The binder covered a largely hydrophobic surface on the ATP synthase CF1 epsilon subunit from Nitzschia, made up of an exposed strand edge, the loops beside it and a patch of aromatic side chains. All structures and binding outcomes described here came from computation, not from experiment.

Target sequence: MNINIYTAEKKTKTFNKIQKSILIKNNYNSLTIQNQHIPIVIKFLTINLFFESEENILKKNEFIEINNGFLFKSENEINFYCTNFEKKTEIYEEKK

Starting binder, a 92-residue minibinder: PSIFELAKKNWGRWLKLIAKRGLKKGIKEVVVMAIPSSPEENVLFDWVRIKIDGDRARVFAKFKNGEVREISAKEAAELLSEYLEPIDKVFQ

Computed backbone of the complex, before any changes:
Amino acid sequence: MNINIYTAEKKTKTFNKIQKSILIKNNYNSLTIQNQHIPIVIKFLTINLFFESEENILKKNEFIEINNGFLFKSENEINFYCTNFEKKTEIYEEKK
Amino acid sequence: PSIFELAKKNWGRWLKLIAKRGLKKGIKEVVVMAIPSSPEENVLFDWVRIKIDGDRARVFAKFKNGEVREISAKEAAELLSEYLEPIDKVFQ
Repeated sequence: MNINIYTAEKKTKTFNKIQKSILIKNNYNSLTIQNQHIPIVIKFLTINLFFESEENILKKNEFIEINNGFLFKSENEINFYCTNFEKKTEIYEEKK
Repeated sequence: PSIFELAKKNWGRWLKLIAKRGLKKGIKEVVVMAIPSSPEENVLFDWVRIKIDGDRARVFAKFKNGEVREISAKEAAELLSEYLEPIDKVFQ
């Protein structure tokens, strides 16, 4: 499964060969979407996206913050449409 | 015309358009959800499912009160008003 992230400026980011599932969460909710899940549309204000791929694109405690958008999952792709996104690291990385 | 334009008129036509486009794309069902940003944020439904059966789309909702039922094209357009653009992209 591949992830595509689109913004209004036509900025895109693609991540290939996502393993098993993705995790999206905010401060109050968490949802795991498996690669074989039926088509789904989700609307959100801000979510943090976590995934594992064969290419090891995200390191430990790295995630992608995605703002003001929605996602659509098809069979082989999950597309995010948003105002902006940014790769971030959890602030606890230096101290457990 | 777009699903968005048809839904604004609350016509059964937007469900027929969804069914036509869904058949072309091999889509038989789409689930619509929201992820609340706070505990106080109330979304009107737990989920809405758009099921394509032949040349028609049927819409089912699980409301926050637990009720599960089929809803009309007009009720679906009203309930999904903030989701029409994403839905249009699904069925483009």

The binder's first strand paired with target residues P39 to K43. The following loop reached toward target N26 and Y28, while the third helix lay across target K43, F70 and F72. Each round was compared with the parent, the best design up to that point.

## Round 1: V31P

V31P made the modelled interaction much weaker. In the binder's first strand, V31 had packed against target I38 and I40 and formed backbone hydrogen bonds with P39 and V41. Proline kept only the I40 and V41 contacts, and the binder shifted. Lacking an amide hydrogen, proline probably interrupted the strand pairing.

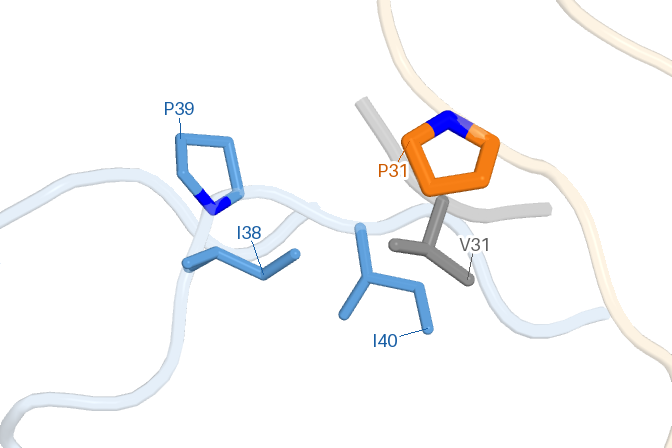
V31P near target I38, P39 and I40, with the old side chain gray, the new one orange and target residues blue. Only one of the repeated predictions is pictured each time, with dashes for its possible hydrogen bonds; the text goes by what most predictions agree on, which may be fewer bonds.

## Round 2: M33T, I35P, E82D, V90M

Together, M33T, I35P, E82D and V90M weakened the modelled interaction greatly. Binder positions 33 and 35 lost their backbone hydrogen bonds to target K43, and the shorter D82 lost the salt bridge to it. M90 added packing against target P39. Loosening around K43 was a plausible cause, though no single change could be blamed.

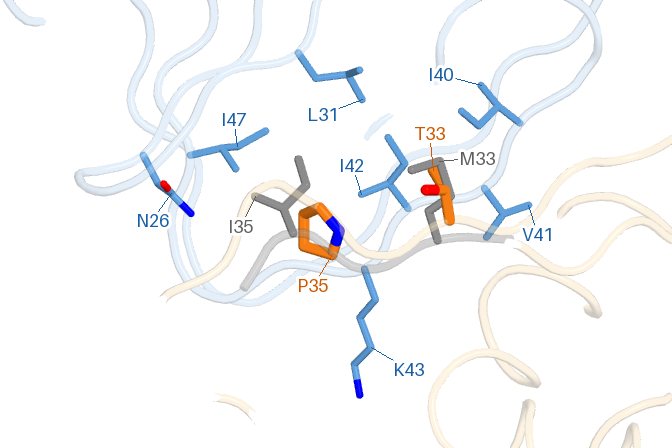
I35P and M33T near target I40, V41, I42 and K43.

## Round 3: K89H

With K89H, the modelled interaction became much weaker. The lysine, in the binder's third helix, had rested against target F70, whereas histidine only grazed target A8. The binder moved, and its P86 also left F70. A long, flexible side chain may have suited this aromatic surface better than a compact ring.

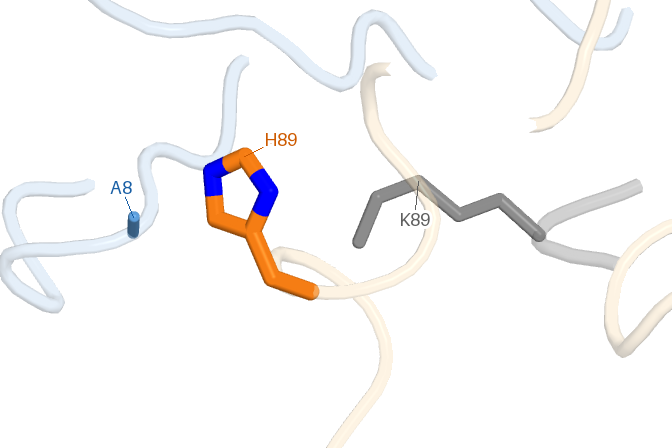
K89H near target A8, with the old binder laid onto the new pose.

## Round 4: L84V

L84V strengthened the modelled interaction and was carried forward. Neither side chain at this third-helix position touched the target consistently, but binder E85 now packed against target Y81, and binder P36 against target N29. The effect was presumably indirect, perhaps a resettling of the helix.

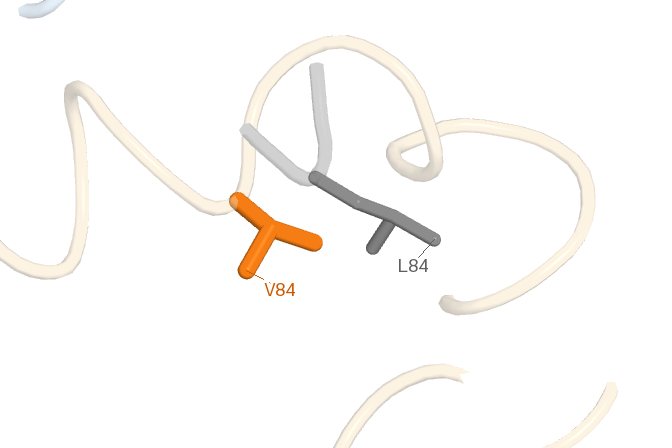
L84V, with no target residue close enough to be drawn.

## Round 5: V31P

Tried on the new parent, V31P again left the modelled interaction much weaker. The packing on target I38 and the hydrogen bond to target P39 disappeared as before, the binder shifted, and its E82 lost the salt bridge to target K43. The repetition supported a need for intact strand pairing.

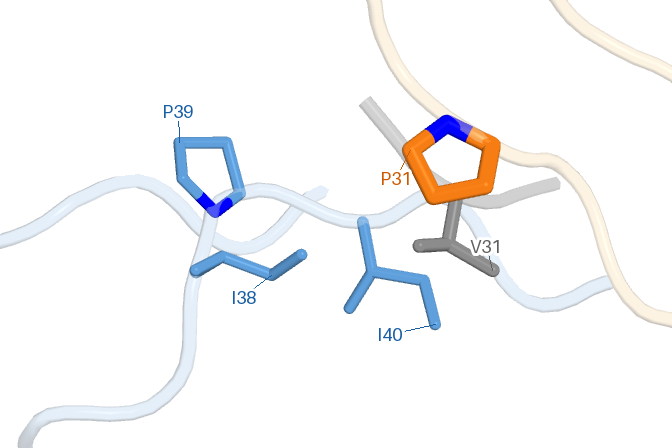
V31P beside target I38, P39 and I40.

## Round 6: Y83Q

A much weaker modelled interaction followed Y83Q. The binder's tyrosine had packed against target K43 and F70, but glutamine scarcely reached K43. The binder repositioned, giving up the salt bridge from its E82. The broad ring had probably helped seat the third helix.

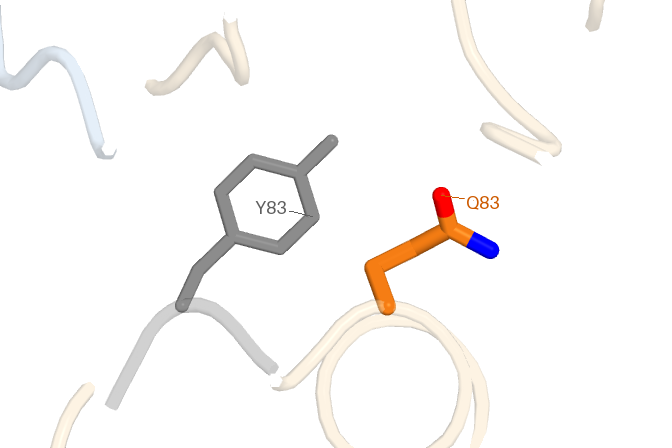
Y83Q, with the old binder laid onto the new pose and no target residue close enough to be drawn.

## Round 7: K89R

K89R left the modelled interaction essentially unchanged, and the parent was retained. Binder K89 by now lay against target F72 and Y81, and arginine kept the F72 contact. Unlike histidine, it preserved a long, positively charged side chain, which may explain why it was tolerated.

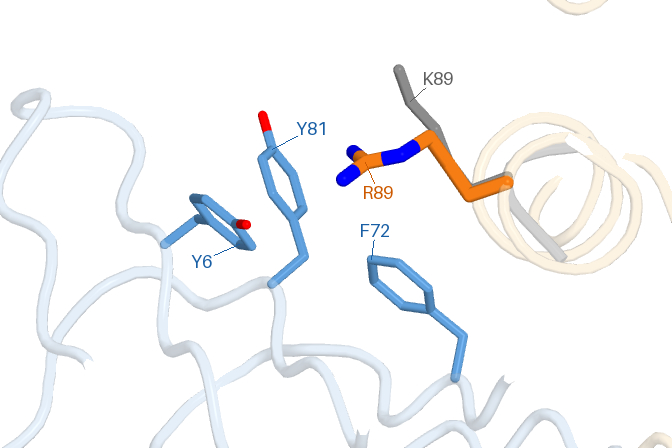
K89R near target Y6, F72 and Y81.

## Round 8: M33F

M33F weakened the modelled interaction sharply, and no reliable binding arrangement emerged. The binder's methionine had packed against target I40 and I42 while its backbone paired with V41 and K43. A rigid ring may not have fitted where a flexible chain did, although there were no dependable new contacts to confirm this.

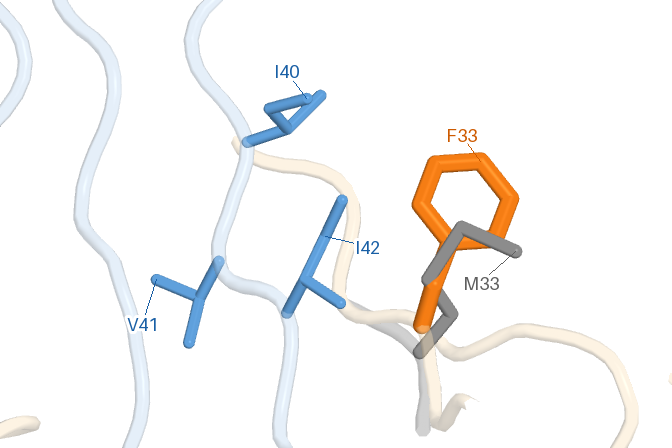
M33F beside target I40, V41 and I42.

## Round 9: S37E, E41R, Y83F, P86V

The combination of S37E, E41R, Y83F and P86V gave a much weaker modelled interaction. In the binder's loop, E37 gained a hydrogen bond to the backbone of target L45, while R41 made no lasting contact. In the helix, F83 lost target F70 and V86 lost target F72. Poorer coverage of the aromatic patch may have outweighed the new bond.

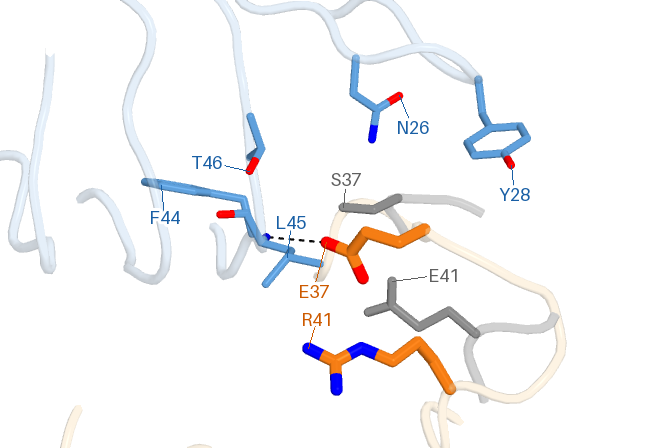
S37E and E41R near target Y28, F44, L45 and T46.

## Round 10: V90A

After V90A, the modelled interaction was much weaker. Near the end of the binder's third helix, valine had spanned target P39 and F72, whereas alanine reached only F72. Binder M33 also lost its packing on target I42. Alanine was probably too small to fill this hydrophobic space.

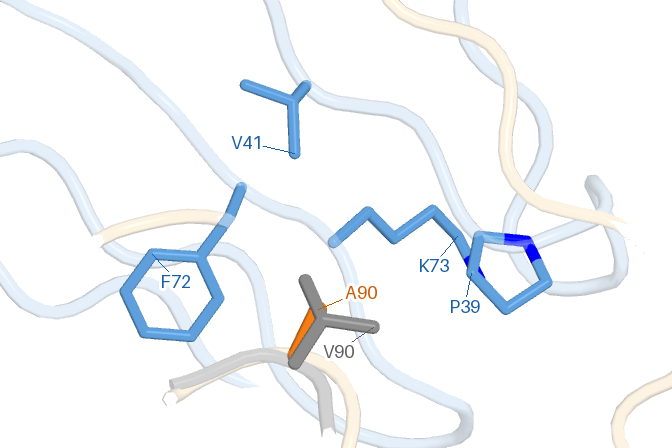
V90A near target P39, V41, F72 and K73.

## Round 11: P36Q, E41G, R49L, P86V

The modelled interaction weakened with P36Q, E41G, R49L and P86V. Binder Q36 preserved the backbone hydrogen bonds to target N26 and N29, and positions 41 and 49 gave up only marginal contacts. However, V86 lost target V41 and F72, and binder M33 and I35 no longer paired with target K43. Either loss could have contributed.

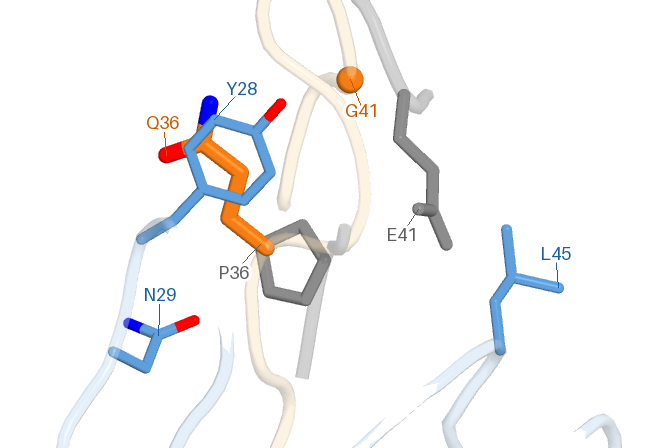
P36Q and E41G near target Y28, N29 and L45.

## Round 12: P86I

On its own, P86I weakened the modelled interaction. The binder's proline had nestled against target V41, F70 and F72. Isoleucine exchanged F72 for Y81, and binder K89 lost F72 too. Since the valine variants had also lost F72, proline's compact ring seemed the better fit.

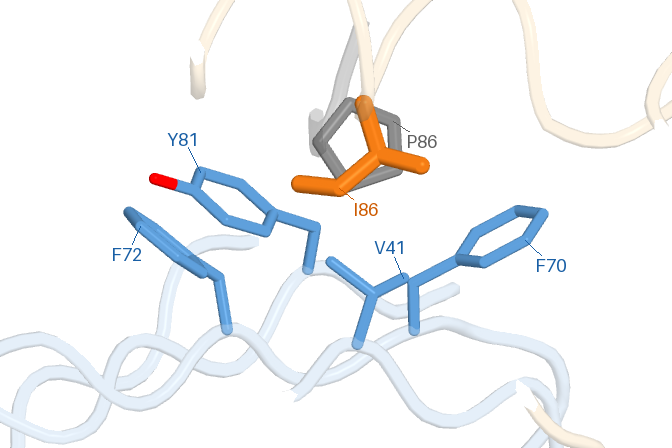
P86I among target V41, F70, F72 and Y81.

## Round 13: I35N, E41R, Y83D, V90I

Combining I35N, E41R, Y83D and V90I made the modelled interaction much weaker, with no dependable placement of the binder. Polar side chains had replaced binder I35, which packed on target I24 and I42, and binder Y83, which covered target F70. Lost hydrophobic packing was a reasonable but untested explanation.

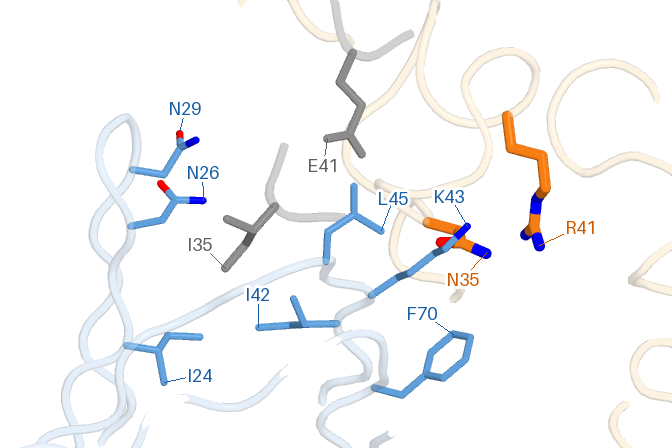
I35N and E41R near target I24, N29, I42 and L45, with the variant laid onto the earlier design's pose.

## Round 14: P1M, I18L, A34T, I35M

P1M, I18L, A34T and I35M produced a stronger modelled interaction, and all were carried forward. Binder M35 kept the backbone bond to target K43 and the packing on I24 and N29, while trading I42 for K25 and S30. Binder V32 gained packing on target V41, although binder P36 lost its hold on N29. T34 only brushed the target, and M1 and L18 had no persistent contact. Methionine's flexible reach may have helped, but its contribution was not isolated.

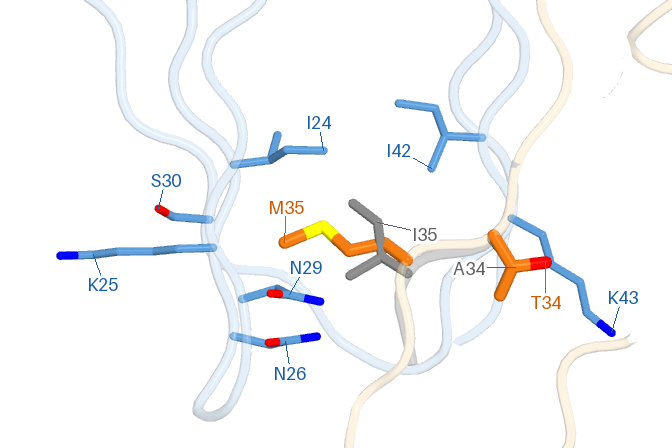
I35M and A34T near target I24, K25, N29, S30, I42 and K43.

## Round 15: V32M, M35N, S37F, K89F

With V32M, M35N, S37F and K89F, the modelled interaction grew much weaker, and the binder found no convincing position. The changes altered the residues facing target V41, I24 and F72 all at once and added bulk to the loop. Their separate effects remained unknown.

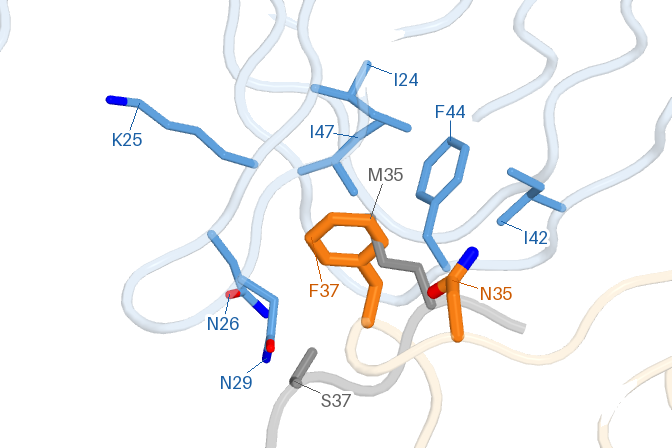
S37F and M35N near target I24, K25, N26, I42 and F44.

## Round 16: E29Y, V30Y, S38L, I87F

E29Y, V30Y, S38L and I87F greatly weakened the modelled interaction, leaving no trustworthy complex. Binder E29 and V30 had packed against target I38 and P39, while S38 and I87 had made only glancing contact. Every replacement was larger, so crowding was a possible cause.

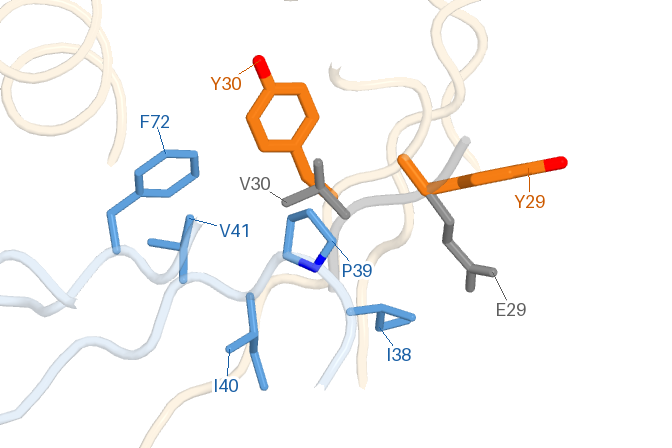
V30Y and E29Y near target I38, P39, I40 and F72.

## Round 17: M33E, M35D, R49L, K89R

The modelled interaction was much weaker after M33E, M35D, R49L and K89R. Binder E33 and D35 lost their backbone bonds to target K43, and D35 left target I24. New hydrogen bonds, from D35 to target N26 and from R89 to target Y81, did not compensate, and L49 made no stable contact. As K89R alone had been neutral, the acidic groups on a hydrophobic surface were the likelier cause.

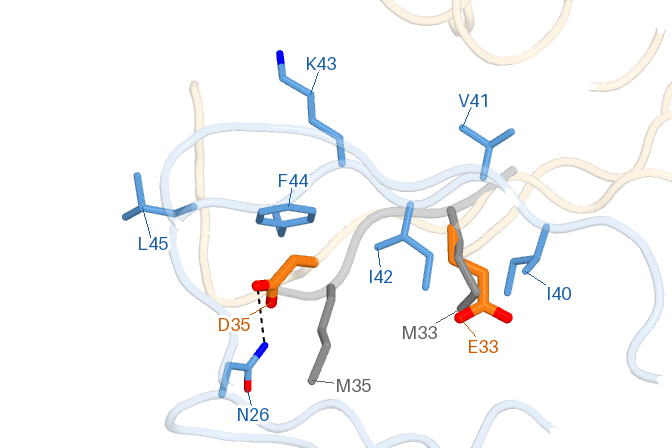
M35D and M33E near target N26, I40, V41, I42 and K43.

## What the predictions favored

The best design came from round 14 and carried P1M, I18L, A34T, I35M and L84V. Its modelled interaction was much stronger than that of the starting binder, and its interface was predicted with confidence.

Final binder: MSIFELAKKNWGRWLKLLAKRGLKKGIKEVVVMTMPSSPEENVLFDWVRIKIDGDRARVFAKFKNGEVREISAKEAAELLSEYVEPIDKVFQ

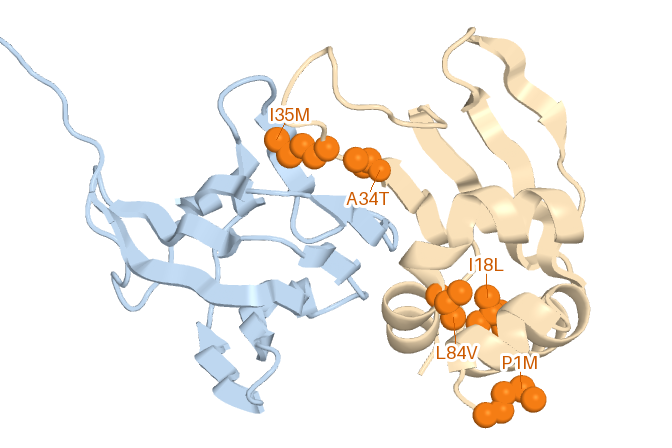
The final complex, with the target pale blue, the binder pale orange and the side chains that differ from the start as orange spheres.

The predictions favored unbroken backbone pairing between binder positions 31, 33 and 35 and target P39, V41 and K43. Valine suited position 31, methionine suited 33, and a hydrophobic methionine or isoleucine at 35 covered target I24.

In the third helix, they favored E82 paired with target K43, Y83 over K43 and F70, and compact P86 against V41, F70 and F72. Position 89 accepted lysine or arginine, V90 spanned target P39 and F72, and valine improved on leucine at 84 without steady contact of its own.

The single changes to avoid were proline at binder position 31, phenylalanine at 33, glutamine at 83, isoleucine at 86, histidine at 89 and alanine at 90. Polar residues at 33 or 35 and added bulk at 29 and 30 also appeared unfavorable in the models, though only in combination with other changes.